User: Here is the target, a KilA-N DNA-binding domain-containing protein from Pseudomonadaceae: MSTVDPITFAGTETLSLRQLDELNGLPKGTNFRWFKVCEADLVERVDYFLLPADEHQELIDRLKADGRIYPSTRHLLLLTRRGYQQLRQRSLS

And the starting antibody Fv: VH: EVQLQQSGAELVRPGALVKLSCKASGFTFTKYIMHWVKQRPEQGLELIGWIVARDGYTIYDPKFQDKASITADTSSNTAYLQLSSLTSEDTAVYYCARDGDKYTLYWGQGTTLTVSS VL: DIKMTQSPSSMSASLGESVTITCKASRDLLNYLSWYQQKPWKSPKTLIYYAKRLDDGVPSRFSGSGSGQDYSLTISSLESDDTATYYCLQYYLLLLTFGSGTKLELK

In silico complex, binder last:
């Protein structure tokens, strides 16, 4: 599997939904659906960042151009290592 | 309505141990970060550390690493700050604060701790 | 770790005047900077978040400005109720750091 280029945000390395889907060879939207199932058990700023477009459009535009997030992205969801580990635990159950 | 109800004022001797409490209501306790903040009159506001109530994951400011212990009890929706080996430098008001909507803090009313011989 | 330098440490001003308090960070905060008001014997109250956005119920005579490392709080048309200590807070990192505070007194 190729190495993934993490997105640094708030002093933390994160991965986008696209990076997670592609890293695991999964169809687009797979990790988003798992996130929605797990969301109640995750803590913002510790497990994930949800970055609204109206405050982060420049970052979102750069990441789209860079191919690191899906072109359809409106609000940017980034998972920390801790958050991704939670998603994997729930997906194996 | 979001509320953080902190325990009452404490008067304690040097060298003792104290456990302060912060009872949460009006929100899902396990979904948010709870901060503890120390305030002395001429020293301003200092972060002690924070906790995720769901699993007890905690981070401390290095200055408080050997002084403070932060815990949470999800059955009572209560966060705790334990301070050990108390000295006069620990005399302060202690706040709990939820890391809240818009990433702003929602503060409890504060607990005054006085360390006096 | 992010250092916050707030100035002035204290100031006096008259009713109806305008004052500005500044806060300088040791690194770019990406506008993750808030302003708090604290009155004696009370807990802090949010005024401004994300550098420039007023919290609910805060009068529009409070305004935030700045970006990067340099931020300001301006209070226009001072009222007696504005006597308080004001703090900036960086919340880009979860290890929060506060400015040292500005005590505002009305003449």
């Amino acid at each position: 599997m190729s190495t993934v280029d993490p997105i640094t945000f708030a002093g933390t390395e994160t991965l986008s939904l696209r990076q997670l889907d592609e890293l695991n060879g999964l169809p687009k939207g797979t990790n988003f659906r798992w996130f929605k199932v797990c969301e109640a058990d995750l803590v913002e700023r510790v497990d994930y960042f949800l970055l609204p477009a109206d405050e982060h459009q420049e970052l979102i535009d750069r990441l789209k151009a860079d191919g690191r997030i899906y072109p359809s992205t409106r609000h940017l969801l980034l998972l920390t290592r801790r958050g991704y580990q939670q998603l994997r635990q729930r997906s194996l159950s | 309505e979001v509320q953080l109800q902190q325990s009452g004022a404490e008067l304690v001797r040097p060298g003792a141990l104290v456990k302060l409490s912060c009872k949460a209501s009006g929100f899902t306790f396990t979904k948010y970060i709870m901060h503890w903040v120390k305030q002395r009159p001429e020293q301003g506001l200092e972060l002690i550390g924070w906790i995720v109530a769901r699993d007890g994951y905690t981070i401390y400011d290095p200055k408080f690493q050997d002084k403070a212990s932060i815990t949470a009890d999800t059955s009572s929706n209560t966060a705790y700050l334990q301070l050990s080996s108390l000295t006069s430098e620990d005399t302060a008001v202690y706040y709990c604060a939820r890391d809240g909507d818009k990433y702003t803090l929602y503060w409890g009313q504060g607990t005054t701790l006085t360390v006096s011989s | 770790d992010i250092k916050m330098t707030q100035s002035p440490s204290s100031m006096s001003a008259s009713l109806g005047e305008s004052v500005t308090i500044t806060c300088k960070a040791s690194r770019d905060l990406l506008n993750y900077l808030s302003w708090y008001q604290q009155k004696p014997w009370k807990s802090p109250k949010t005024l401004i978040y994300y550098a420039k956005r007023l919290d609910d119920g805060v009068p529009s005579r409070f305004s935030g400005s700045g970006s990067g490392q340099d931020y300001s709080l301006t209070i226009s048309s001072l009222e007696s109720d504005d006597t308080a200590t004001y703090y900036c807070l960086q919340y880009y990192l979860l290890l929060l750091t506060f400015g040292s505070g500005t005590k505002l007194e009305l003449k």

How does it sit?

Model: All structures and binding effects here are computed, not measured. Numbering is sequential along each chain; H: and L: mark heavy and light residues, and unprefixed residues are the target's.

The antibody surrounds the loop from L42 to V46. H:I33, H:W50, H:V52 and H:Y57 pack against V46, while H:D99 and H:D55 form salt bridges with R45 and R82. The light chain reaches F9, A10, E55 and H56. This design is the first template, and any improved mutant replaces it.

User: What does H:I33→Y do?

Model: It is expected to hurt greatly. In CDR-H1, isoleucine packs against V43 and V46; with tyrosine, no reliable binding pose emerges. The ring is probably too bulky for that space.

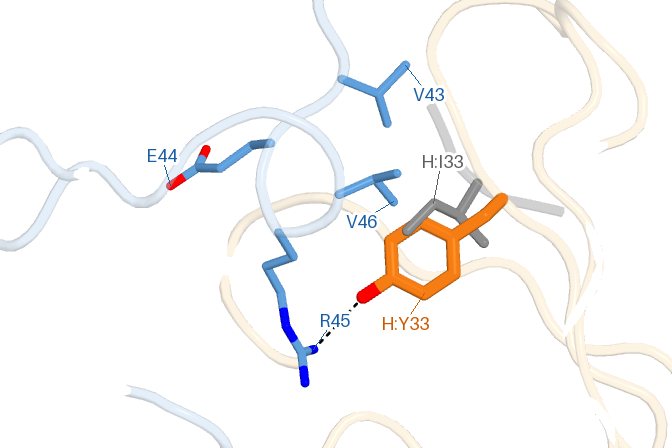
H:I33→Y near V43 and V46, with the old side chain gray, the new one orange and target residues blue. Throughout, dashed lines are the polar contacts of just the one model drawn; some don't hold up in repeat predictions, and the text doesn't count them.

User: And H:Y103→H/L:Y91→I?

Model: Predicted affinity increases, making this the template. In CDR-H3, H:Y103 lies against E44 and R45 and hydrogen-bonds to E44; histidine bonds to E55 instead. In CDR-L3, L:I91 keeps the backbone hydrogen bond to R45, and L:Y32 gains packing on H56. The smaller residues may fit better, but neither can be credited alone.

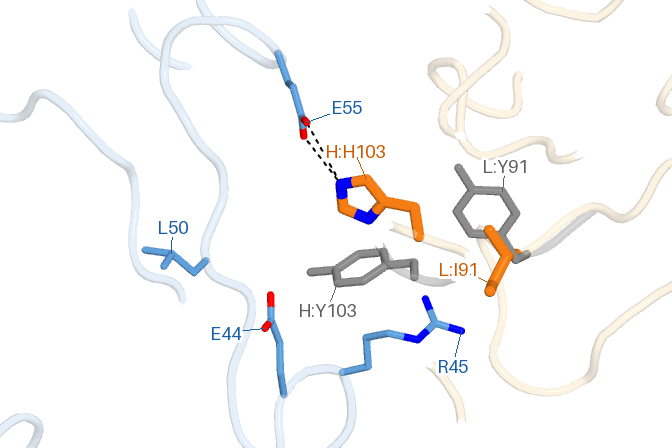
H:Y103→H/L:Y91→I with E44, R45 and E55.

User: What about L:Y50→F?

Model: This is expected to help and is carried forward. The CDR-L2 ring loses its hydrogen bond to the E55 backbone but still packs on that residue. H:H103 now packs there too, and H:R54 gains a salt bridge with D41. Removing the hydroxyl may let the neighbors settle more closely.

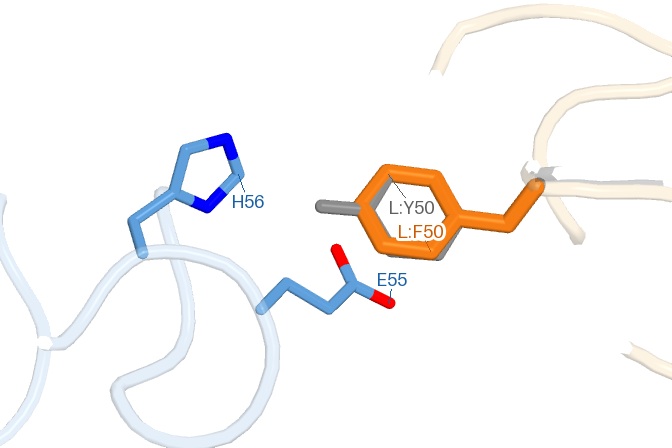
L:Y50→F beside E55 and H56.

User: How does H:Y32→F/L:Y92→W/L:L94→Y fare?

Model: Predicted affinity decreases sharply. H:Y32 only grazes V43, and phenylalanine makes no lasting contact. In CDR-L3, L:Y92 packs on F9 and A10 and bonds to the A10 backbone, whereas tryptophan merely brushes A10. L:L94's packing on R45 gives way to glancing contacts. The larger rings may fit poorly, though the effects cannot be separated.

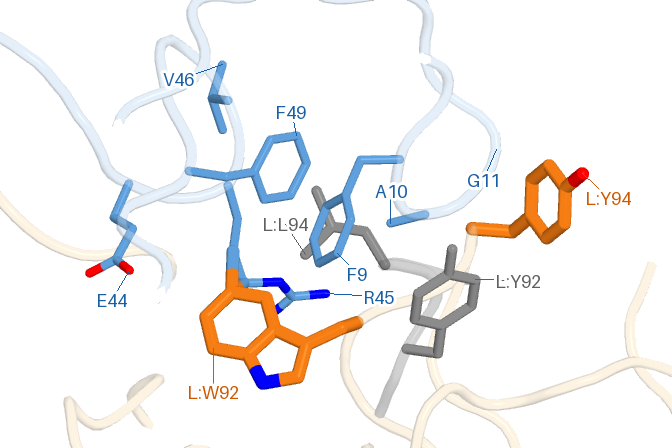
L:Y92→W/L:L94→Y near F9, A10, G11 and R45.

User: And H:D55→W/L:Y92→I?

Model: The pair is expected to hurt badly. In CDR-H2, tryptophan trades the R82 salt bridge for packing on R82 and Q86. L:I92 still packs on A10 but loses F9 and the hydrogen bond. Either substitution could be responsible.

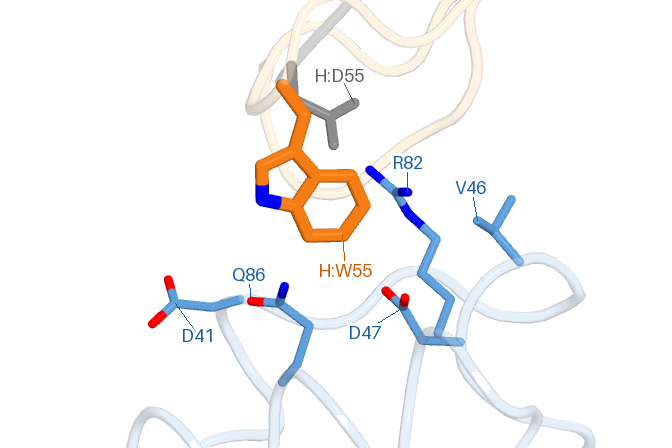
H:D55→W with R82 and Q86.

User: What happens with H:K31→V/L:F50→Y?

Model: Predicted affinity decreases. In CDR-H1, lysine hydrogen-bonds to Y48 and the backbone of E39 and L42; valine, short and nonpolar, only packs on D41. The restored L:Y50 has no stable contact, and H:H103 loses its E55 bond. Since tyrosine already fares worse at L:50, the lysine's own contribution is uncertain.

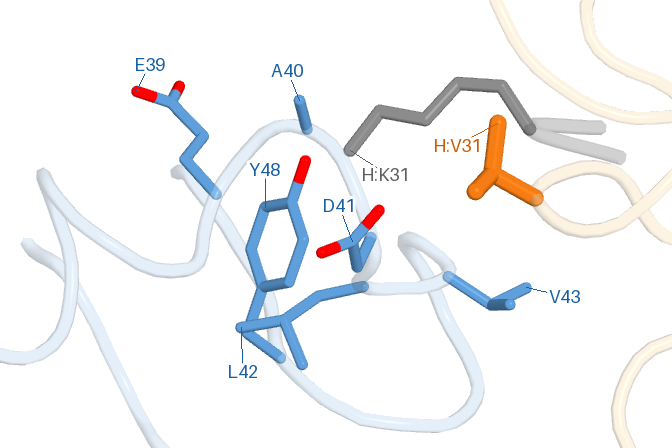
H:K31→V near E39, D41, L42 and Y48.

User: What about H:D55→G?

Model: Predicted affinity is essentially unchanged, so the template stays. Glycine gives up the R82 salt bridge, which apparently adds little, perhaps because water competes for the charges. The earlier double mutant's decline therefore more likely reflects tryptophan's bulk or the loss of L:Y92.

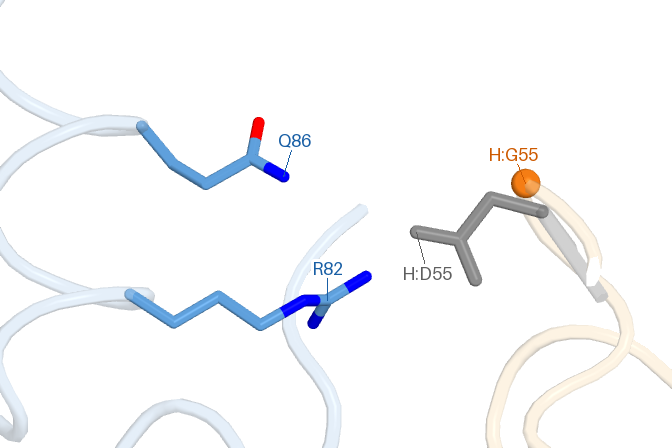
H:D55→G beside R82 and Q86.

User: And H:D99→E/L:L94→G?

Model: A large decrease in affinity is predicted. Glutamate in CDR-H3 keeps the R45 salt bridge, while glycine replaces leucine's packing on R45 with a backbone hydrogen bond. H:H103 leaves E55 for E44, and L:Y32 loses F9. A longer acid or the missing leucine may disturb the surrounding fit.

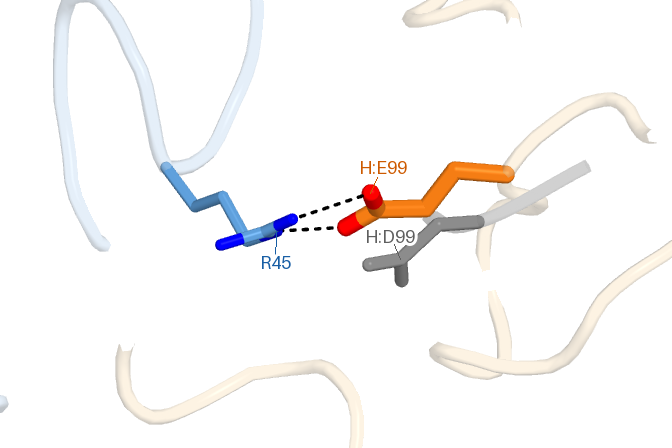
H:D99→E with R45.

User: What does H:V52→S do?

Model: It is expected to hurt. This CDR-H2 valine packs on V43 and V46, but serine only skims V43, and H:R54 shifts from D41 to D47. A small polar group probably covers these hydrophobic residues poorly.

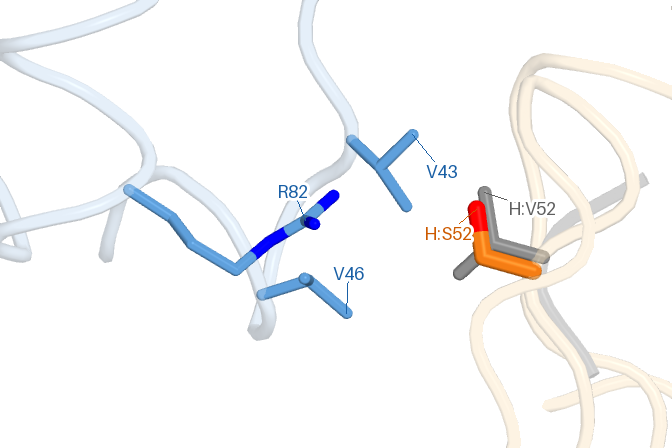
H:V52→S near V43 and V46.

User: How about H:I33→E/L:L30→R?

Model: Predicted affinity decreases steeply, and the pose shifts. Glutamate gains a salt bridge with R45 and still touches V46, but loses V43. In CDR-L1, arginine keeps leucine's packing on F9 while bringing a positive charge near R62. Both new charges may be poorly placed.

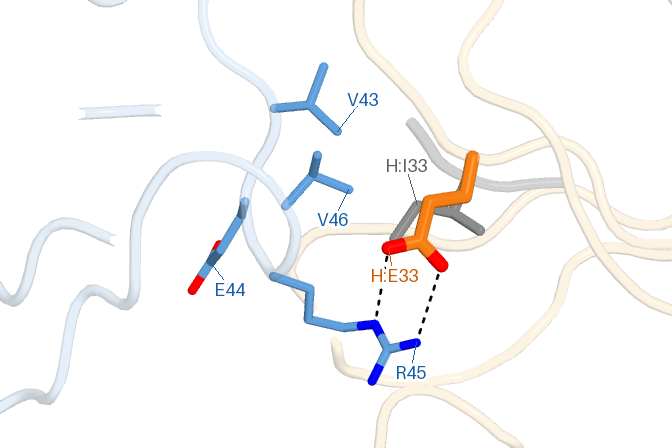
H:I33→E near V43, R45 and V46.

User: And H:I33→E alone?

Model: It is expected to hurt greatly even alone. The R45 salt bridge forms, but packing on both valines disappears, and H:V52 loses V46. Together with the tyrosine result, this suggests the position needs a compact hydrophobic side chain.

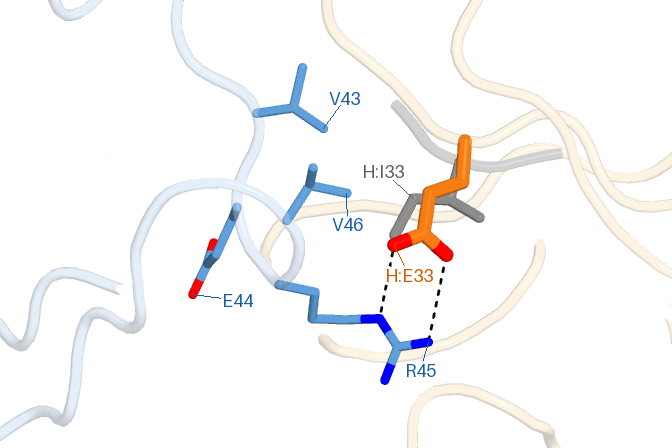
H:I33→E with V43, R45 and V46.

User: What about H:H103→S?

Model: Predicted affinity decreases. Histidine both packs on E55 and hydrogen-bonds to it, while serine has no steady contact. Serine is presumably too short to reach.

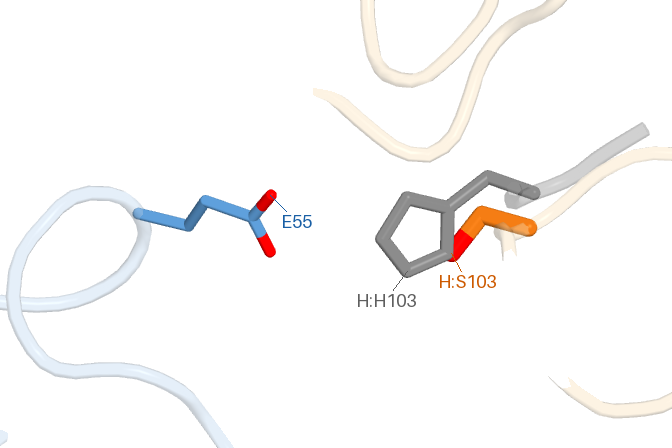
H:H103→S beside E55.

User: And L:Y92→G?

Model: This is expected to hurt severely. The tyrosine that covers F9 and A10 is gone, and no dependable pose is found. That packing likely anchors the light chain, although glycine may also loosen CDR-L3.

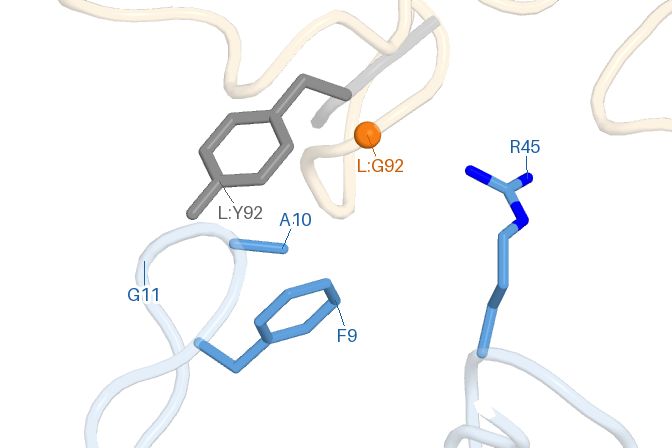
L:Y92→G near F9 and A10.

User: How does H:Y32→L/L:I91→M do?

Model: Predicted affinity decreases greatly. H:L32 loses tyrosine's faint contact with V43. L:M91 only brushes R45, without the backbone hydrogen bond, and H:H103 detaches from E55. Either substitution might alter loop shape; the contacts do not show which matters more.

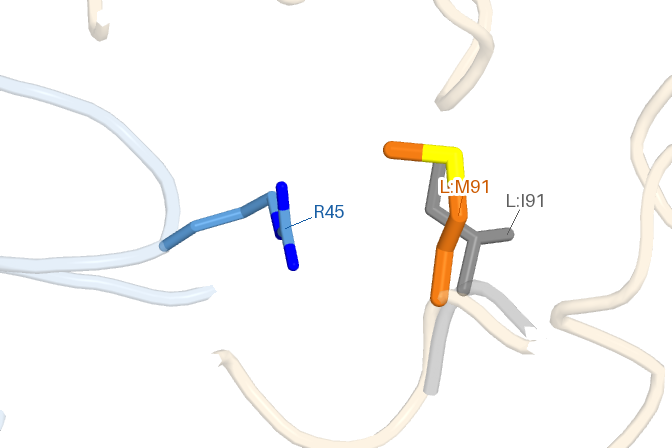
L:I91→M with R45.

User: What about L:L30→V/L:K52→H/L:L93→Y?

Model: Together they are expected to help, and the mutant becomes the template. In CDR-L3, tyrosine extends leucine's packing from A10 to G11, and L:I91 gains packing on R45. L:V30 gives up F9 and grazes H56, while L:52 in CDR-L2 has no steady contact either way. A flat ring plausibly suits the small A10 and G11, but no mutant isolates it.

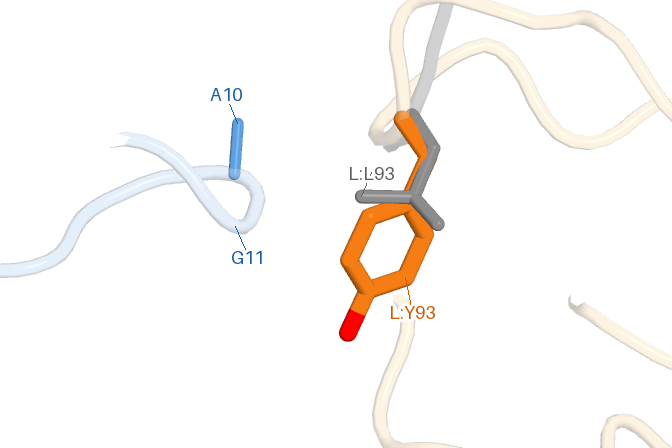
L:L93→Y beside A10 and G11.

User: And H:T30→V?

Model: Predicted affinity hardly moves, and the template stays. Threonine and valine are similar in size, and each only skims V43 from CDR-H1, so the hydroxyl seems unimportant.

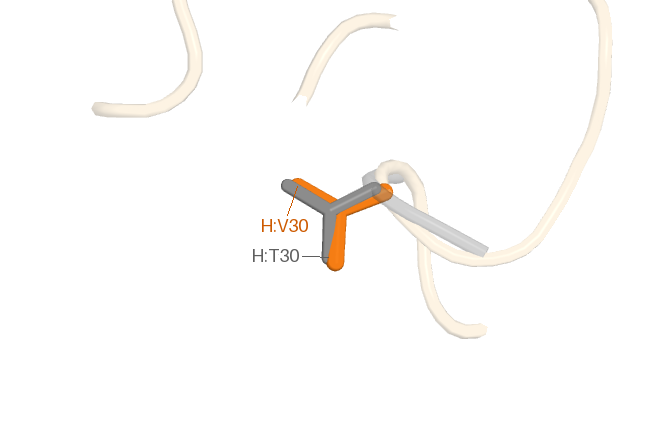
H:T30→V, with no target residue close enough to be drawn.

User: Which design is best overall?

Model: The one carrying H:Y103→H/L:L30→V/L:Y50→F/L:K52→H/L:Y91→I/L:L93→Y. Its predicted affinity is far above the starting design's, and its interface is modelled with confidence.

Its sequence is: VH: EVQLQQSGAELVRPGALVKLSCKASGFTFTKYIMHWVKQRPEQGLELIGWIVARDGYTIYDPKFQDKASITADTSSNTAYLQLSSLTSEDTAVYYCARDGDKHTLYWGQGTTLTVSS VL: DIKMTQSPSSMSASLGESVTITCKASRDLVNYLSWYQQKPWKSPKTLIYFAHRLDDGVPSRFSGSGSGQDYSLTISSLESDDTATYYCLQIYYLLLTFGSGTKLELK

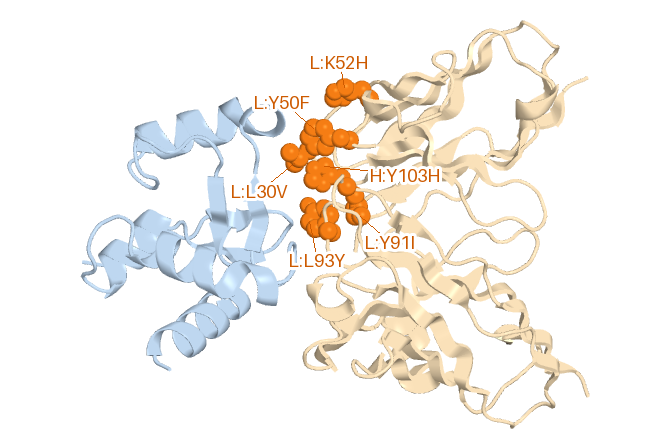
The whole final complex, with the target pale blue, the binder pale orange and side chains that differ from the start as orange spheres.

User: What does this target want from a binder?

Model: The predictions favor compact hydrophobic side chains, H:I33 and H:V52, against V43 and V46, and tyrosine at L:92 over F9 and A10. Around E55 they favor phenylalanine at L:50 and a hydrogen-bonding side chain with enough reach, such as H:H103.

The best design also surrounds R45 with H:D99, L:I91 and L:L94, keeps H:K31's hydrogen bonds and lays L:Y93 over A10 and G11, though these positions change only in combination. H:D55 and H:T30 tolerate the substitutions tried alone.

The predictions argue against a bulky ring or an acid at H:33, and against shrinking H:V52, H:H103 or L:Y92 to serine or glycine. On this surface, a new salt bridge is not expected to repay lost hydrophobic packing.